# Shaping a Minibinder Against an Autophagy-Related Protein

An arginine flanked by two tyrosines projects from a helix of an autophagy-related protein from *Blepharisma stoltei*, offering both a charged tip and a long aliphatic stem. This helix and a nearby exposed β-strand formed the core of the site for a 69-residue minibinder. Every structure and binding outcome described here was predicted by computation rather than measured.

Target sequence: MSLDRSEIKKYKESTQFQVRKESYDKIMRENPGKYPCVIIKGNRCKYNIPTHKFALEGSMTVSCFLYTLRRYFKLSPKQGLYLYLCDTLPMLGAKISELHQRCSDEDGCLYFVLTNQEDKGAMSV

Starting binder: GIIFIVELEDKDGVSIVFTLNPEISEEELKEYISKAKRVAAFDSDGNLELESKEDVLKFAEEYYKKRRQ

Here is the predicted structure of the unmutated complex.
């Protein structure tokens, strides 16, 4: 999971904070009730991710978002898909608005890490 | 229950994703399906997964037909 934090850091460092914040603020102004979410590919994830920037309705659940991503990425039922937030797997019933309130970045975006395998909290050392 | 998922794309390439509940009218649903980049229908019980505009439209017509009965 710490390697995936470095991927978030690399993404955020590619664009200045104020530029990111203004972009996300615009998304929220133009899309009331929706929240800016960015999908960051985990270090070992090999899926093709054609788009990574979303405005998700706050009442949408994690399960609905995962369903959407499976379709968008054209994943088979055998291919695993996991979204990490705050270094944990959010509950499938959790709403985007609730997650945004607790876990959004200072720039206003909710950054998810996408992986094809479930990682356990304790890593082998 | 039935969940309709709609994806629009804005002029900046942002994917705008939301759900529509069954309280929306058939006419409104058809308009969203027409405008959307992608649509899907999903049963919260896990018995339904529709991924094309054509399949979602066909399902929606039967869905609203049953509600009128």
């Amino acid at each position: 999971m710490s390697l995936d934090r470095s991927e978030i850091k690399k993404y955020k460092e590619s664009t200045q904070f104020q530029v990111r914040k203004e972009s996300y603020d615009k998304i929220m102004r133009e899309n009331p009730g929706k929240y800016p979410c960015v999908i960051i590919k985990g270090n070992r994830c090999k899926y093709n991710i054609p788009t990574h920037k979303f405005a998700l309705e706050g009442s949408m659940t994690v399960s609905c978002f995962l369903y959407t991503l499976r379709r968008y990425f054209k994943l088979s039922p055998k291919q695993g898909l996991y979204l990490y937030l705050c270094d944990t797997l959010p509950m499938l019933g959790a709403k985007i608005s609730e997650l945004h309130q607790r876990c959004s970045d200072e720039d206003g975006c909710l950054y998810f890490v996408l992986t094809n395998q479930e990682d356990k909290g304790a890593m082998s050392v | 229950g039935i969940i309709f998922i709609v994806e629009l794309e804005d002029k900046d390439g942002v994917s705008i994703v939301f759900t529509l509940n069954p309280e929306i009218s058939e006419e409104e649903l058809k308009e969203y399906i027409s405008k959307a980049k992608r649509v899907a229908a999903f049963d919260s019980d896990g018995n339904l997964e529709l991924e094309s505009k054509e399949d979602v439209l066909k399902f929606a017509e039967e869905y609203y037909k049953k509600r009128r009965q």

Initially, the binder's second strand paired with the target backbone at Lys53, Ala55 and Glu57. Its first and third strands faced the target helix bearing Tyr67, Arg71 and Tyr72. Each candidate was made from, and compared with, the best design so far, called the working design.

## The face against the helix

The first candidate, Glu7→Gln/Glu51→Asp, was predicted to leave binding about the same and was set aside. On the first strand, Gln7 lay against target Tyr72 as the glutamate had. In a binder loop, Asp51 exchanged a backbone hydrogen bond to target Arg71 for a salt bridge.

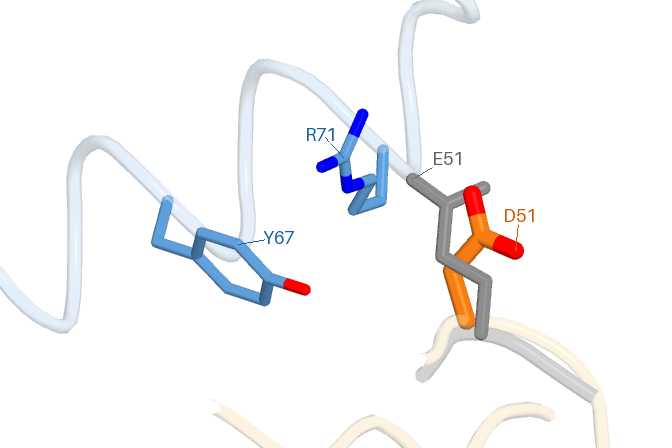
Glu51→Asp beside target Tyr67 and Arg71, with the old side chain in gray, the new one in orange and target residues in blue. Each close-up shows one of several predicted models, with close polar atoms joined by dashes; only those that persist from model to model count as bonds in the text.

Glu7→Ile was predicted to stabilize the complex and entered the working design. Both side chains touched target Tyr72, but a branched hydrocarbon probably suited the ring better than a carboxylate, which is costly to withdraw from water. Binder Ser15 also gained a hydrogen bond to Tyr72, while the second strand lost some contact with target Glu57 and Met60.

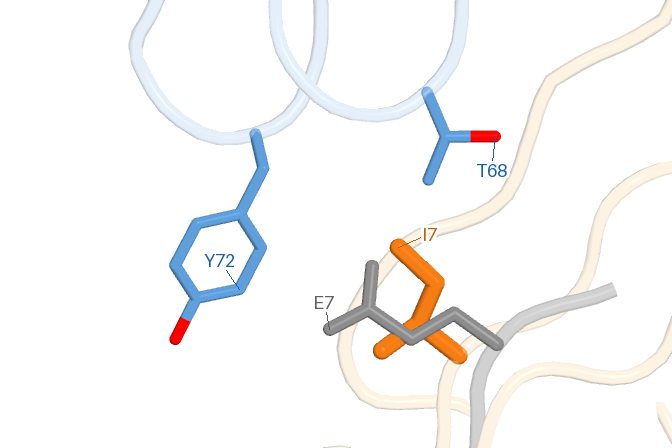
Glu7→Ile with target Thr68 and Tyr72.

## The paired strand and its approach loop

With Ser15→Ala, predicted binding hardly moved, and serine stayed. Alanine gave up hydrogen bonds to target His52 and Tyr72 but rested against Tyr72 and preserved the backbone pairing, suggesting that the hydroxyl was dispensable.

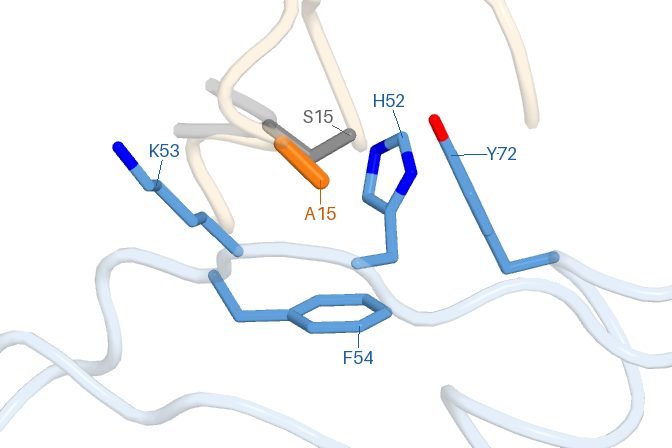
Ser15→Ala among target His52, Lys53, Phe54 and Tyr72.

Asp12→Glu made no appreciable difference to predicted stability and was not kept. Either acid could reach from this binder loop to form a salt bridge with target Lys26.

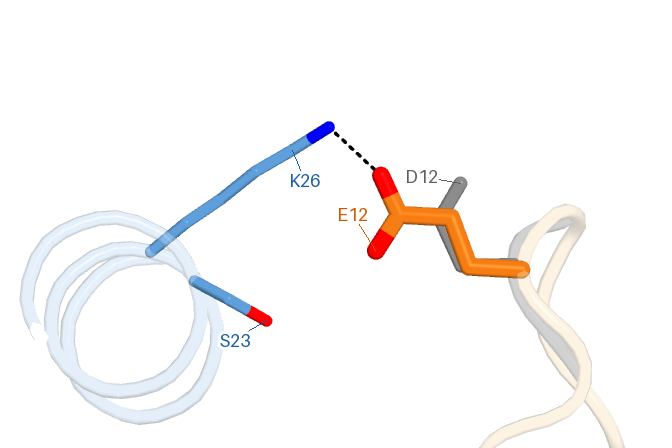
Asp12→Glu near target Ser23 and Lys26.

## Around target Arg71

The Phe18→Tyr/Ala40→Leu candidate was predicted to bind more tightly and became the working design. On the third strand, Ala40 had only grazed target Tyr67, whereas leucine reached Thr68 and Arg71. Tyr18 lay against target Lys34, as phenylalanine had. Better filling of the space beside the helix is a plausible explanation, although neither change was tested alone.

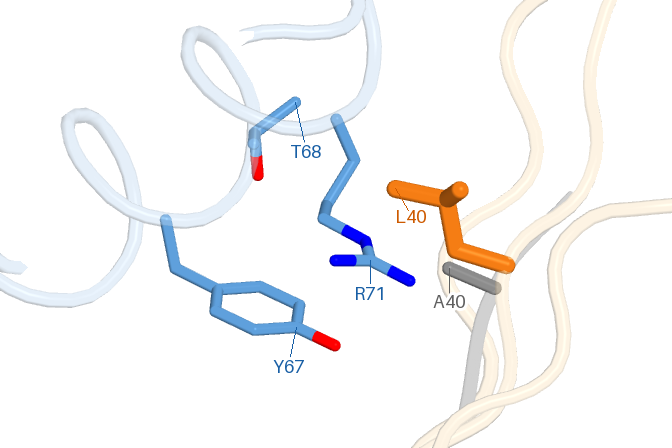
Ala40→Leu with target Tyr67, Thr68 and Arg71.

Ile7→Trp/Phe42→Tyr/Glu51→Trp was predicted to destabilize the complex and was dropped. Trp7 added contacts with target Phe54 and Thr68, and Tyr42 remained on target Tyr67. However, Trp51 replaced a salt bridge to target Arg71 with simple packing, and binder Ser15 and Arg38 lost hydrogen bonds to the helix. These polar losses may have outweighed the added contact.

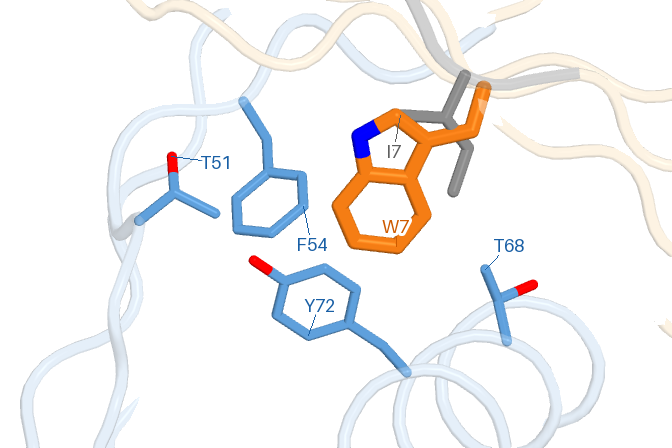
Ile7→Trp among target Thr51, Phe54, Thr68 and Tyr72.

Phe42→Tyr alone was predicted to be roughly neutral, so phenylalanine remained. The ring still met target Tyr67 and now also touched Cys64. This result pointed toward the tryptophans as the source of the preceding loss, without distinguishing between them.

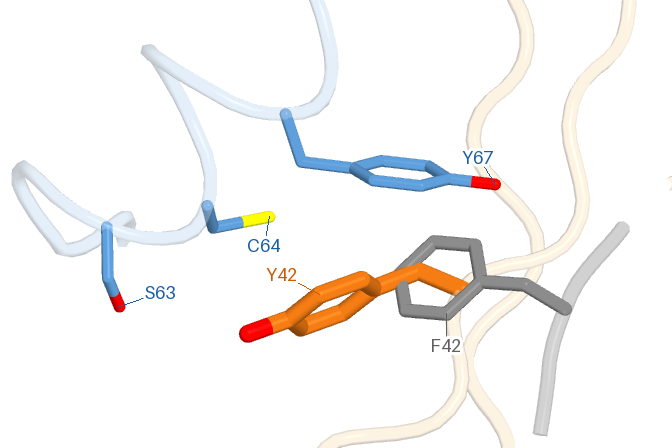
Phe42→Tyr beside target Ser63, Cys64 and Tyr67.

Arg38→Gln/Leu40→Phe/Glu49→Asp was predicted to stabilize the complex, and all three changes were carried forward. On the fourth strand, Glu49 had scarcely engaged the helix, but the shorter aspartate formed a hydrogen bond to target Tyr67 and a salt bridge with Arg71. Phe40 lost leucine's contact with target Thr68 but lay against Arg71, a common partner for aromatic rings. Gln38 surrendered hydrogen bonds to the helix backbone while removing a positive charge near target Lys74. The gain could not be assigned to any one change.

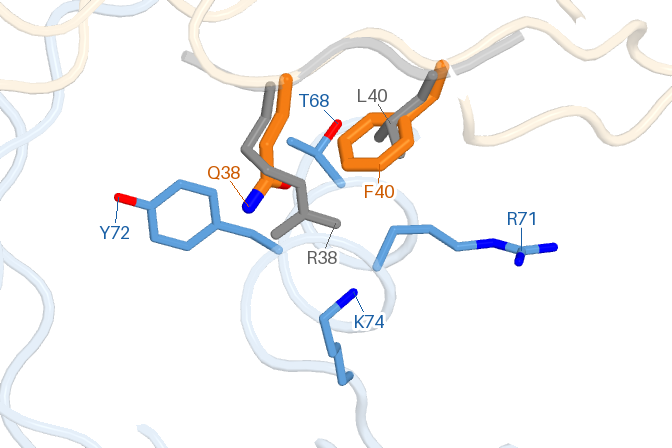
Arg38→Gln/Leu40→Phe with target Thr68, Arg71, Tyr72 and Lys74.

The reversal Gln38→Arg left predicted binding essentially unchanged, and glutamine was retained. Arginine recovered its hydrogen bonds to the backbone of target Arg71 and Tyr72 without evident benefit. The preceding gain therefore probably arose at binder position 40, position 49 or both.

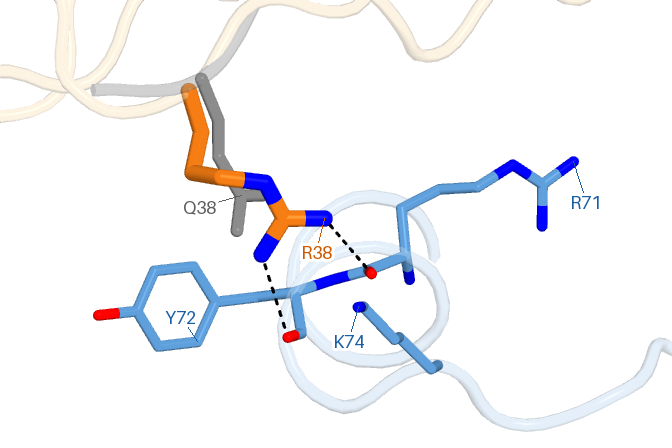
Gln38→Arg near target Arg71, Tyr72 and Lys74.

## The flanks of the paired strand

The Val14→Tyr/Ser15→Ala candidate was predicted to bind more weakly and was discarded. Tyr14 kept valine's contacts with target Ile27, Lys53 and Phe54 and added Pro36, while Ala15 again lacked serine's side-chain hydrogen bonds. Because alanine alone had been tolerated earlier, the bulky tyrosine was the likelier cause, though the contacts did not show why.

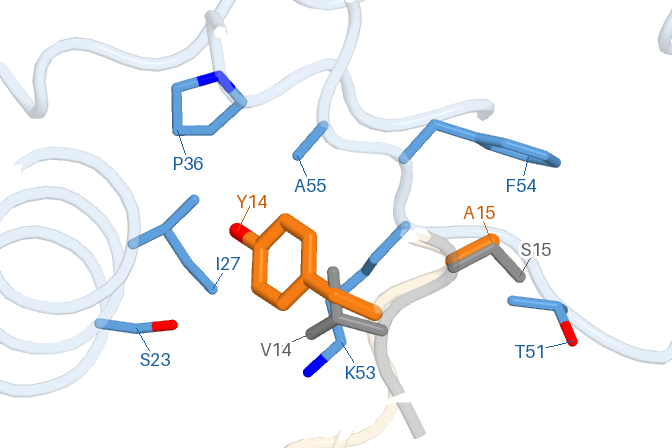
Val14→Tyr/Ser15→Ala with target residues including Ile27, Pro36, Lys53 and Phe54.

Tyr18→Ser was predicted to destabilize the complex, so tyrosine stayed. Serine made a hydrogen bond to target Lys34 in place of the ring's packing. An exposed hydrogen bond competes with water and was probably worth less than covering the lysine's hydrocarbon chain.

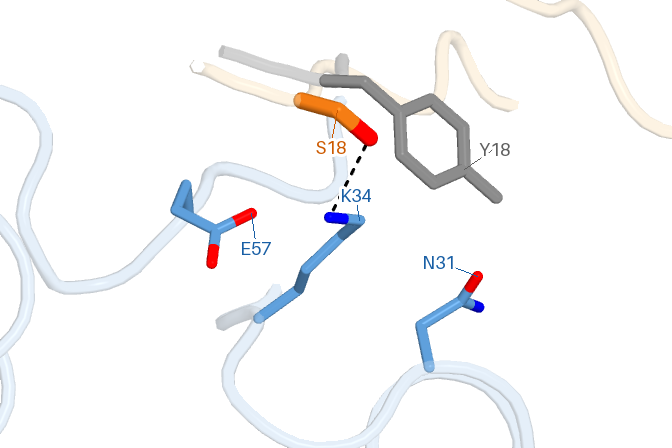
Tyr18→Ser beside target Asn31, Lys34 and Glu57.

## The sheet opposite target Tyr67 and Tyr72

Glu9→Met/Phe42→Asp/Glu51→Ala was predicted to destabilize the complex severely and was rejected. Met9, at a first-strand position that had lacked a steady partner, reached target Thr51. But Asp42 lost the packing on target Tyr67, Ala51 lost the salt bridge to target Arg71, and the binder shifted on its site. Removing two holds on the helix together may explain the size of the loss.

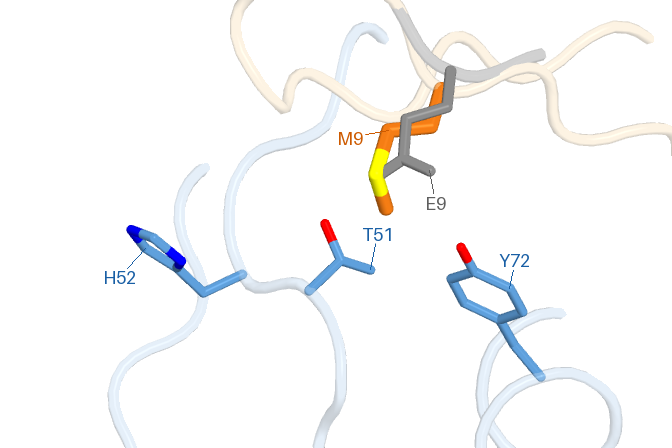
Glu9→Met near target Thr51, His52 and Tyr72.

With Ile5→Phe/Phe40→Tyr, the binder was predicted to bind more weakly, and neither change was kept. On the first strand, Phe5 turned glancing contacts into packing against target Cys64 and Tyr67. Tyr40 stayed on target Arg71, also touched Tyr67 and Thr68, and hydrogen-bonded to the latter. Binder Asp49, however, lost its hydrogen bond to Tyr67, so the larger residues may have disturbed an existing fit.

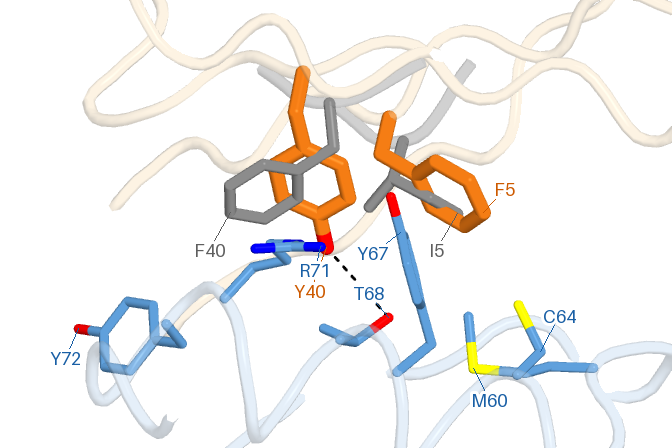
Ile5→Phe/Phe40→Tyr with target Met60, Cys64, Tyr67, Thr68, Arg71 and Tyr72.

The Glu9→Tyr/Phe40→Val/Asp49→Gly candidate was predicted to bind far more weakly and was abandoned. Tyr9 gained packing and a hydrogen bond with target Tyr72, and Val40 still touched target Arg71, though without a ring. Gly49 lost both the hydrogen bond to target Tyr67 and the salt bridge with Arg71, and glycine also tends to weaken β-strands. The result again implicated binder positions 40 and 49 without isolating either.

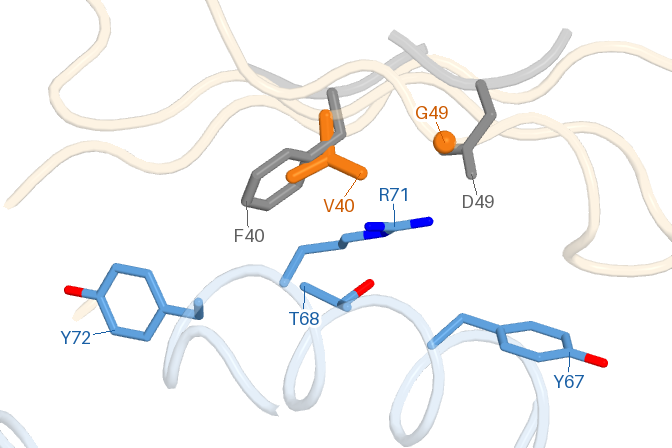
Phe40→Val/Asp49→Gly beside target Tyr67, Thr68, Arg71 and Tyr72.

## Side chains of the second strand

Ser15→Ala, repeated in the current working design, was again predicted to be about neutral and was not adopted. As before, packing against target Tyr72 replaced the hydroxyl's hydrogen bonds, and the backbone pairing persisted.

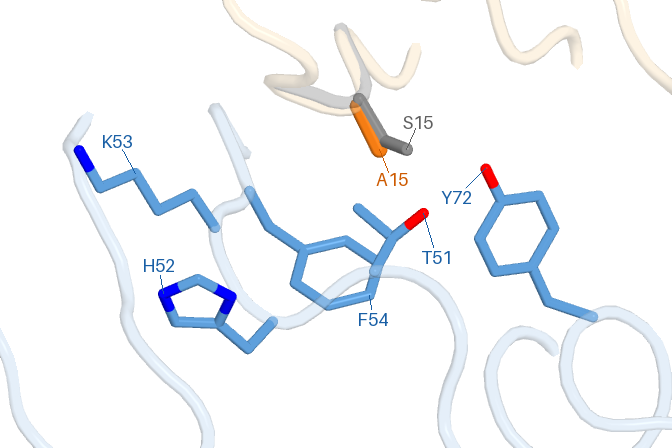
Ser15→Ala with target Thr51, His52, Lys53, Phe54 and Tyr72.

Tyr18→Lys was predicted to destabilize the complex, leaving the working design as it was. The change removed the ring from target Lys34 and placed a like charge nearby. Repulsion may have contributed, but uncharged serine had also been unfavorable, so lost packing was the likely common factor.

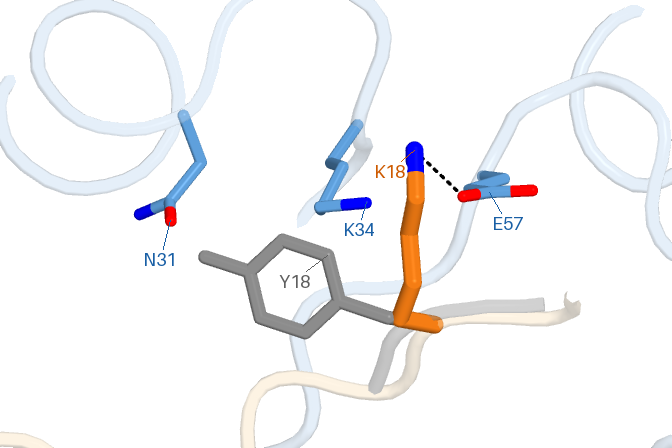
Tyr18→Lys near target Asn31, Lys34 and Glu57.

## The whole interface

The best design carried Glu7→Ile/Phe18→Tyr/Arg38→Gln/Ala40→Phe/Glu49→Asp. It was predicted to bind far more tightly than the starting binder, with a confidently modelled interface.

Final binder: GIIFIVILEDKDGVSIVYTLNPEISEEELKEYISKAKQVFAFDSDGNLDLESKEDVLKFAEEYYKKRRQ

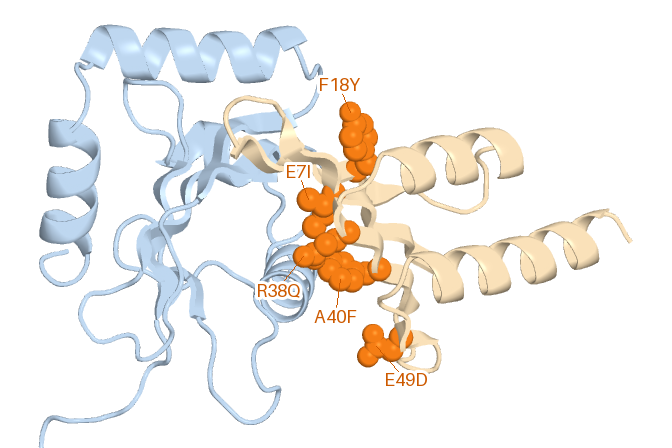
The final complex, with the target in pale blue, the binder in pale orange and side chains that differ from the start as orange spheres.

The predictions favored a binder that held both the target's strand and its helix. Along the strand, they favored backbone pairing with target Lys53 and Ala55, supported by compact hydrophobic residues at binder positions 14, 16 and 17. Position 15 accepted serine or alanine, and position 18 did best with an aromatic ring against target Lys34.

Against the helix, the favored binder placed Ile7 on target Tyr72 and phenylalanine or tyrosine at position 42 on target Tyr67. It surrounded target Arg71 with the ring of Phe40 and the acids Asp49 and Glu51, while position 38 accepted glutamine or arginine. The predictions argued against serine or lysine at binder position 18 and, on the evidence of combined changes, against stripping the rings and acids from around target Tyr67 and Arg71. Candidates with large aromatics at binder positions 5, 7 or 14 were also disfavored, even though those rings touched more of the target.